How can a small helical protein grip a surface that is partly oily and partly polar? The target, an L,D-transpeptidase family protein from Rhodobacterales, presents a leucine-rich helix alongside loops that mix aromatic rings, charges and exposed backbone. A binder must cover the nonpolar groups while compensating any polar ones it takes out of water.

Target sequence: MPPFLSALLVALFSLWAGLAPKPAPLPPLEGPVDLIVVDKSDRVLSLVRDGRVLRRYHVSLGFAPEGPKARQGDGRTPEGVFRIDRRNAASRFHLSLGIDYPRPEDRARAAAGGYSPGGDIFIHGQPAGVTGRWRVPGDWTDGCIAVTNDAMEEIWAVAPIGTPVEIRP

Starting minibinder, 84 residues: SEEERQRDEAAIAAQRVLDEGGDEDEMYRVADERLPPRLRQIFRNMMAEFRADVAALGGRVTPAERQASAQLYLDAFVYISRNQ

Backbone model:
Amino acid sequence: MPPFLSALLVALFSLWAGLAPKPAPLPPLEGPVDLIVVDKSDRVLSLVRDGRVLRRYHVSLGFAPEGPKARQGDGRTPEGVFRIDRRNAASRFHLSLGIDYPRPEDRARAAAGGYSPGGDIFIHGQPAGVTGRWRVPGDWTDGCIAVTNDAMEEIWAVAPIGTPVEIRP
Amino acid sequence: SEEERQRDEAAIAAQRVLDEGGDEDEMYRVADERLPPRLRQIFRNMMAEFRADVAALGGRVTPAERQASAQLYLDAFVYISRNQ
């Protein structure tokens, strides 16, 4: 965080986090989840185990999020079913979990169109200085799924390589 | 790259507005005019949600609070634009 914040700036950041009064912390999740659902329309990421939603977090999407990602640079977040295939604890956005976009069908579609499908789509935290429950407002990624750093730490702890990620319209 | 040059030129112009005591509306206009399309859309998305949040508060902001907020947004935006 920048070294100076006024009461108004603290209030605005609290609205971004939706946490002006602090709720009691939930106990840590025990064990891995078996599904992550990202609902693009609702801007919500849900942690799911045995068909039960255990956690919900606000997400920021790609800067032009309408429709599934089709090409490098389109600013869209992918849609479909993916799996976590990378984990990076040294991310510029705190922590990041990579998904397997582009899948073979995404690559084939882009090749038929004569362009790159893009890649390097992650679930990740916030930029330096935006810590805890704070977030940059709006859709600001190139297609990645950004959550607060607090949310990302919880997701990180329960989402091993292979965890399915379903990204819905 | 050209996108990086336009980003840097926009950031310099926007920072000058803040250094000279301008507000977030002036900083926004100067950045929006100079940013390349991708970064301009990101910047607009950030500012649109910020303005909606300020409106939801229903109160006045002091010039100093507006400038401090604008500085936080510019810093966050510059970081995002360099680290994607």

However plausible they look, all structures and binding outcomes here are computed rather than measured. Each trial makes substitutions in the incumbent, the best binder so far. Residues belong to the binder unless identified as the target's.

Q: Should isoleucine in place of Gln41, with histidine in place of Asn45, go forward into affinity maturation?

A: No; the pair is predicted to undermine binding severely. On helix 3, Gln41 rests against the target's Phe63, while Asn45 hydrogen-bonds to the target backbone at Phe63 and Asp139. The variant cannot be placed reliably on the target. Losing those hydrogen bonds is a plausible cause, but the two substitutions cannot be separated.

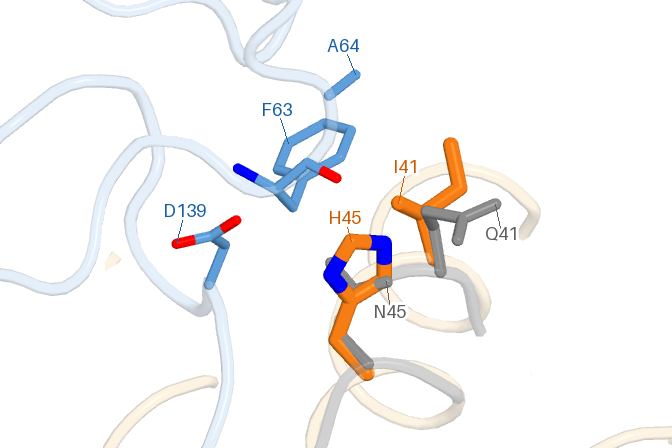
Isoleucine in place of Gln41 and histidine in place of Asn45, overlaid on the earlier pose, with old side chains gray, new ones orange and the target's Phe63, Ala64 and Asp139 blue. Here and below, any dashes link polar atoms that lie close in one sampled model; the discussion ignores those that don't recur across predictions.

Q: Is the version with methionine in place of Val54 a better binder than the incumbent?

A: Yes, it is predicted to be better, and it becomes the incumbent. Neither side chain at this helix 3 position touches the target consistently. The binder repositions: Met46 moves from the target's Val136 to Pro137, and Tyr79 switches its hydrogen bond from the target backbone at Arg92 to Ala128. The benefit may be indirect, as these contacts do not explain it.

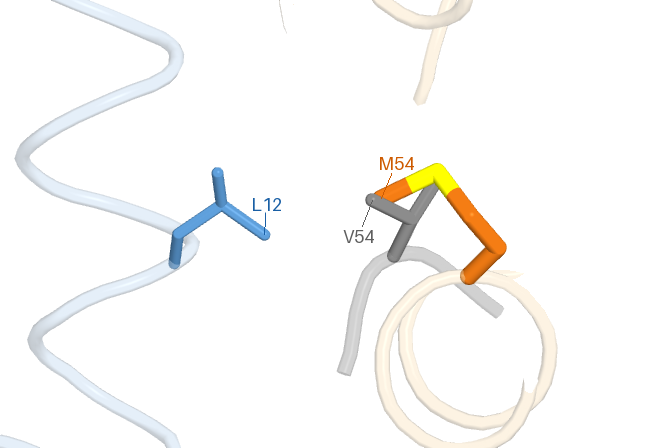
Methionine in place of Val54, with the target's Leu12.

Q: Could tryptophan in place of Glu49 boost affinity?

A: No, it is expected to reduce binding sharply. Glu49, on helix 3, forms a salt bridge with the target's Arg135, lies against its Pro137 and hydrogen-bonds to its Gly138 backbone. Tryptophan still touches the arginine and proline but makes neither polar interaction, and its bulk apparently cannot compensate.

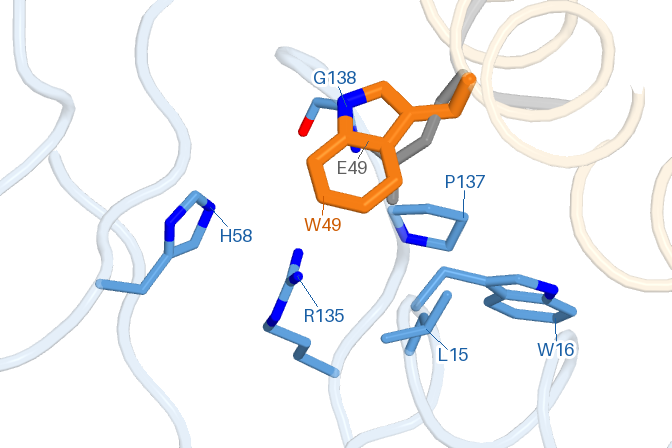
Tryptophan in place of Glu49, with target residues including Arg135, Pro137 and Gly138.

Q: Would the design bind better or worse with histidine in place of Arg38 and arginine in place of Glu65?

A: Far worse, by prediction. On helix 3, histidine keeps Arg38's contact with the target's Phe63 but loses the salt bridge to its Asp142. On helix 4, Glu65 grazes the target's Phe4 and Leu8, whereas arginine finds no lasting partner. The binder also shifts. The lost charge pair is a likely contributor, although neither substitution is tested alone.

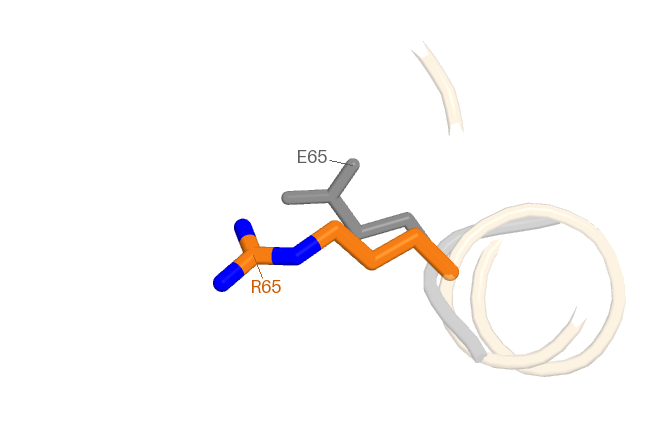
Arginine in place of Glu65, with the old binder overlaid on the new pose and no target residue near enough to draw.

Q: What consequence does glutamine in place of Asp53 have for binding?

A: Modelled binding becomes stronger, and the substitution is kept. Asp53, on helix 3, lies against the target's Leu12, while glutamine only brushes its Leu15. Removing a charge beside this oily helix may lower the cost of shedding water. Elsewhere, Met46 settles against the target's Val136 and Trp140, and Tyr79's hydrogen bond returns to the target's Arg92 backbone.

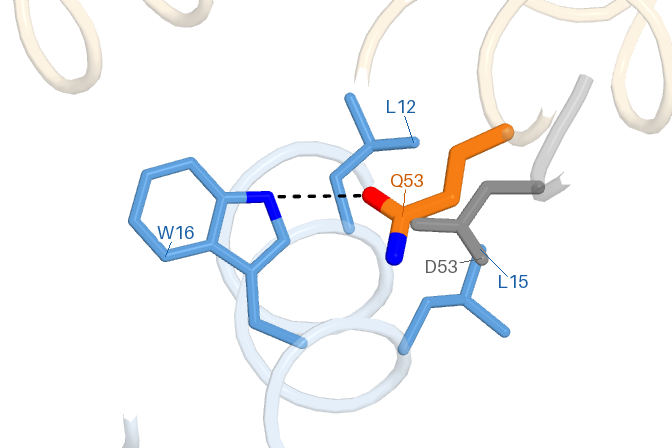
Glutamine in place of Asp53, with the target's Leu12, Leu15 and Trp16.

Q: Is arginine in place of Gln6 affinity-enhancing, affinity-reducing or affinity-neutral?

A: It is predicted to be affinity-reducing. Neither residue at this helix 1 position holds a target contact, so there is no direct explanation. The binder does shift, separating Met46 from the target's Trp140 and Tyr79 from the target's Arg92.

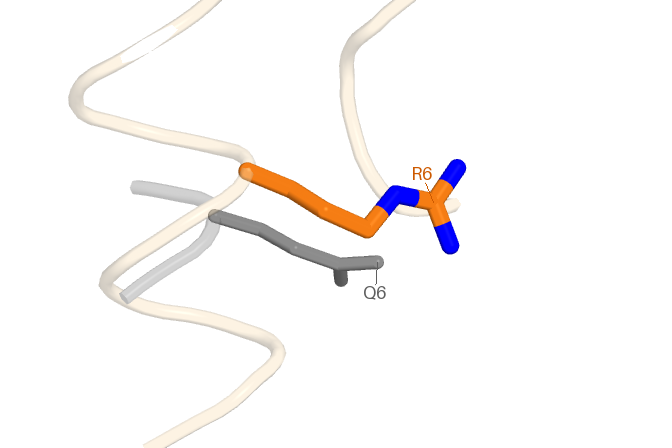
Arginine in place of Gln6, with no target residue near enough to draw.

Q: Should methionine in place of Ser69 go into affinity maturation?

A: It is optional; predicted binding is about the same, and the incumbent stays. Ser69, on helix 4, skims the target's Leu9 and Leu12, while methionine packs against its Leu9 and Phe13. The added nonpolar contact looks suitable but brings no evident gain.

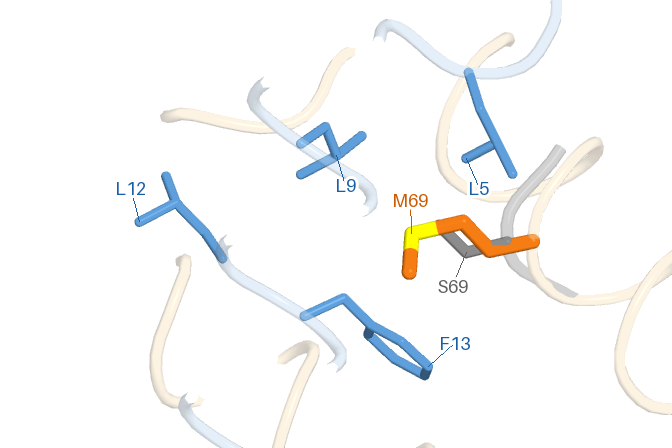
Methionine in place of Ser69, with the target's Leu5, Leu9, Leu12 and Phe13.

Q: Does aspartate in place of Asn83 make a better binder than the incumbent?

A: No, it is predicted to make a poorer one. Asn83, on helix 4, sits against the target's Arg92 and Phe93. Aspartate keeps neither contact, despite the arginine's opposite charge, and neighbouring Gln84 loses its hydrogen bond to the target's Trp140 backbone. A carboxylate may prefer water to this partly aromatic patch.

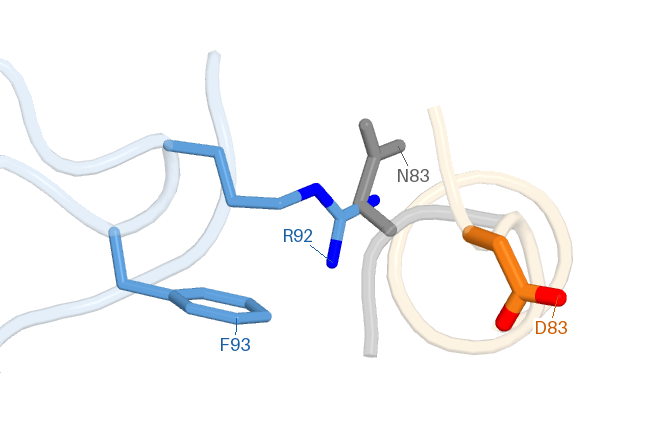
Aspartate in place of Asn83, with the target's Arg92 and Phe93.

Q: Could asparagine in place of Arg38, with glutamine in place of Asn83, boost binding?

A: No, computed binding falls steeply. Asn38 still meets the target's Phe63 but cannot form the salt bridge to its Asp142. Gln83 trades packing against the target's Arg92 and Phe93 for a backbone hydrogen bond with that arginine, and the binder moves. Suspicion again falls on the missing salt bridge, though again there is a second substitution.

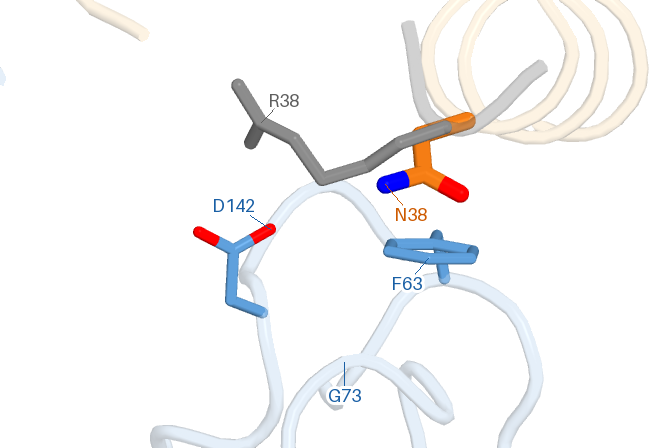
Asparagine in place of Arg38, with the target's Phe63, Gly73 and Asp142.

Q: Would binding be better or worse with leucine in place of Tyr79?

A: Neither; it is predicted to be similar, so tyrosine stays. Tyr79, on helix 4, hydrogen-bonds to the target's Arg92 backbone and nestles among its Arg92, Phe93, Pro127 and Ala128. In a shifted pose, leucine retains only the proline contact. This suggests that a sizeable nonpolar side chain can suffice without the hydrogen bond.

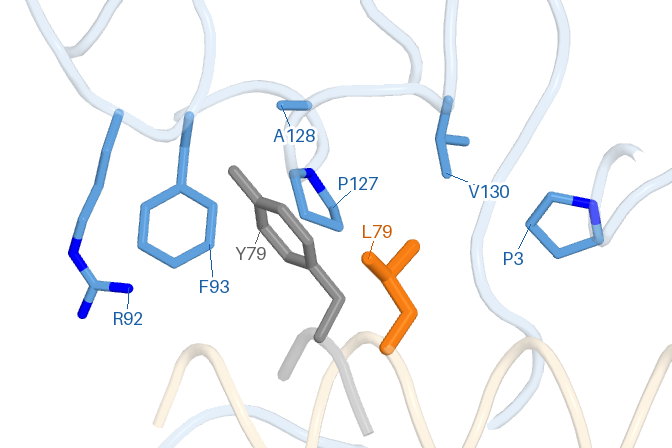
Leucine in place of Tyr79, with target residues including Arg92, Phe93, Pro127 and Ala128.

Q: What happens to binding with leucine in place of Arg60 and methionine in place of Leu72?

A: Predicted binding strengthens, and both substitutions join the incumbent. Loop position 60 stays peripheral, grazing the target's Ala7 instead of Leu8. On helix 4, Leu72 only brushes the target's Leu5, Phe13 and Trp16, whereas methionine packs against its Leu12 and Trp16. Glu49 also leaves the target's Pro137 for Leu15. Flexible methionine may fit the oily helix better, but the credit belongs to the pair.

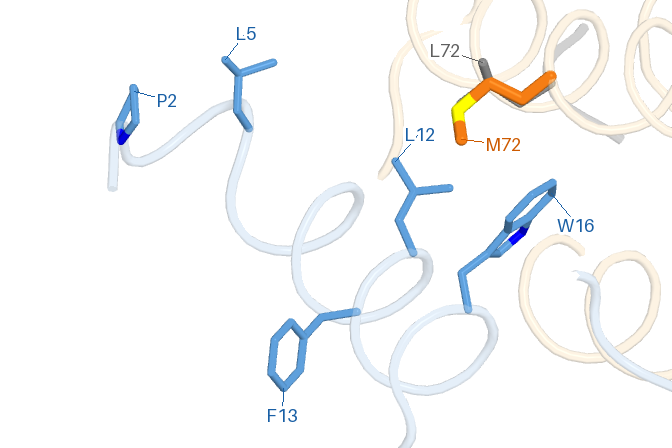
Methionine in place of Leu72, with target residues including Leu12, Phe13 and Trp16.

Q: How should isoleucine in place of Asn45 be categorised: affinity-enhancing, reducing or neutral?

A: Strongly affinity-reducing, as modelled. No reliable bound arrangement emerges. Isoleucine's side chain cannot reproduce the amide's hydrogen bonds to the target backbone at Phe63 and Asp139, so this lone substitution suggests that they matter.

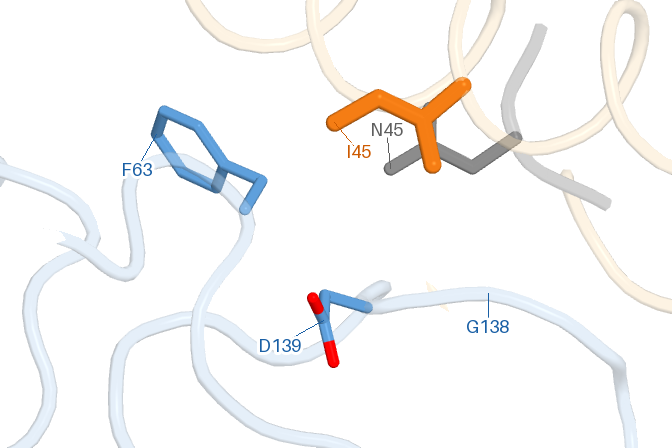
Isoleucine in place of Asn45, with the target's Phe63, Gly138 and Asp139.

Q: Does tryptophan in place of Ile42 belong in affinity maturation?

A: No; it is expected to undermine binding greatly. Ile42, on helix 3, fits against the target's Phe63 and Trp140. The variant has no dependable placement, perhaps because an indole is too large for the space beside those rings.

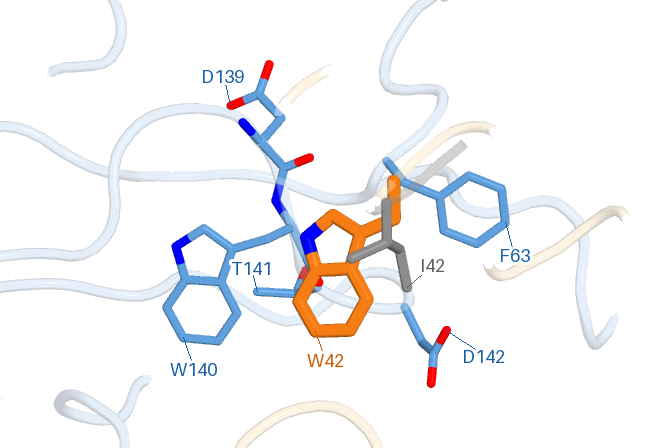
Tryptophan in place of Ile42, overlaid on the earlier pose, with target residues including Phe63 and Trp140.

Q: Is the version with histidine in place of Asn45 and arginine in place of Glu65 better than the incumbent?

A: No, it is predicted to be a far poorer binder. In the incumbent, Asn45 bonds to the target backbone and Glu65 rests on the target's Leu8. The variant's position is too uncertain to assign contacts. Either substitution could contribute, but histidine, though polar, may not match asparagine's hydrogen-bonding geometry.

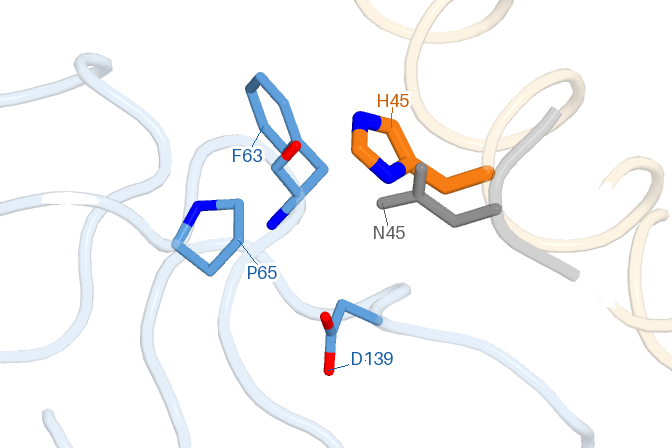
Histidine in place of Asn45, with the target's Phe63, Pro65 and Asp139.

Q: Could valine in place of Ala76 boost affinity?

A: No, a large reduction is predicted. Ala76, on helix 4, lightly touches the target's Trp16 and Val136, while valine grazes its Val136 and Pro137. The binder shifts, and Met46 loses the target's Val136 and Trp140, although Glu49 regains its salt bridge to the target's Arg135. Branched valine may crowd the interface or suit the helix less well.

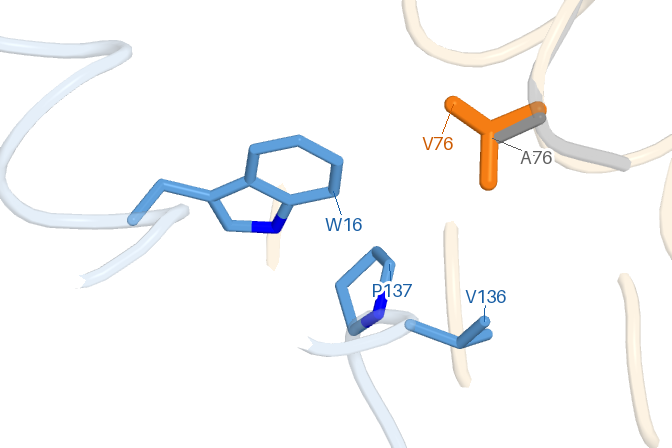
Valine in place of Ala76, with the old binder overlaid on the new pose beside the target's Trp16, Val136 and Pro137.

Q: Would the design bind better or worse with threonine in place of Tyr79?

A: Much worse, according to the prediction. Tyrosine's packing and hydrogen bond give way to glancing contacts with the target's Pro127, Ala128 and Val130, and the binder moves. Since leucine is tolerated without that hydrogen bond, threonine is probably too short, too polar or too unfavorable in a helix.

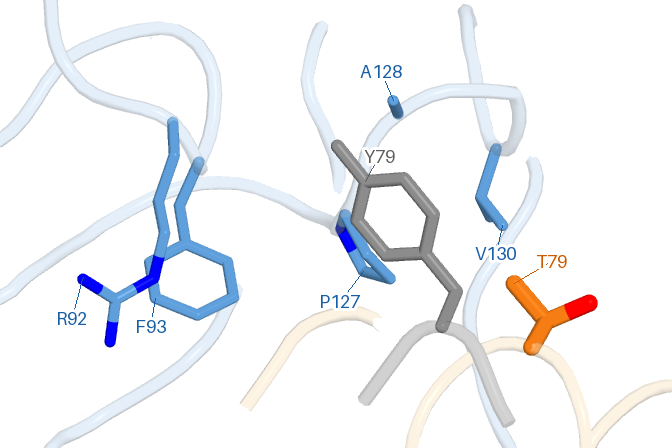
Threonine in place of Tyr79, with the target's Arg92, Phe93, Pro127, Ala128 and Val130.

The best design overall carries glutamine in place of Asp53, methionine in place of Val54, leucine in place of Arg60 and methionine in place of Leu72. It is predicted to bind far better than the start, through a confidently modelled interface.

Final sequence: SEEERQRDEAAIAAQRVLDEGGDEDEMYRVADERLPPRLRQIFRNMMAEFRAQMAALGGLVTPAERQASAQMYLDAFVYISRNQ

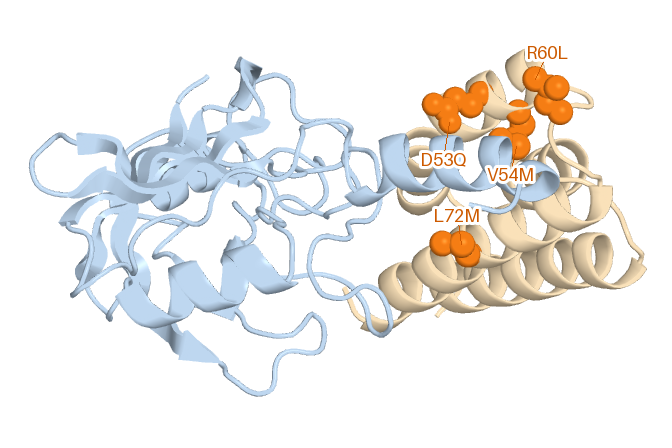
The final complex, with the target pale blue, the binder pale orange and side chains that differ from the start as orange spheres.

Against the target's loops, the predictions favor keeping the helix 3 anchors: a long cation at 38 for the target's Asp142, a small amide at 45 for its backbone, and moderately sized nonpolar residues at 42 and 46 for its Phe63, Val136 and Trp140. On helix 4 they favor a small residue at 76, a substantial hydrophobic one at 79 and neutral asparagine at 83. Tyr73, Ile80 and Gln84 also carry contacts, though no trial varies them.

Along the target's oily helix, the predictions favor uncharged glutamine at 53, methionine at 54, and methionine at 72 paired with leucine at 60. They argue against tryptophan at 42 or 49, valine at 76, threonine at 79, arginine at 6, a carboxylate at 83, and giving up the polar interactions of Arg38 or Asn45.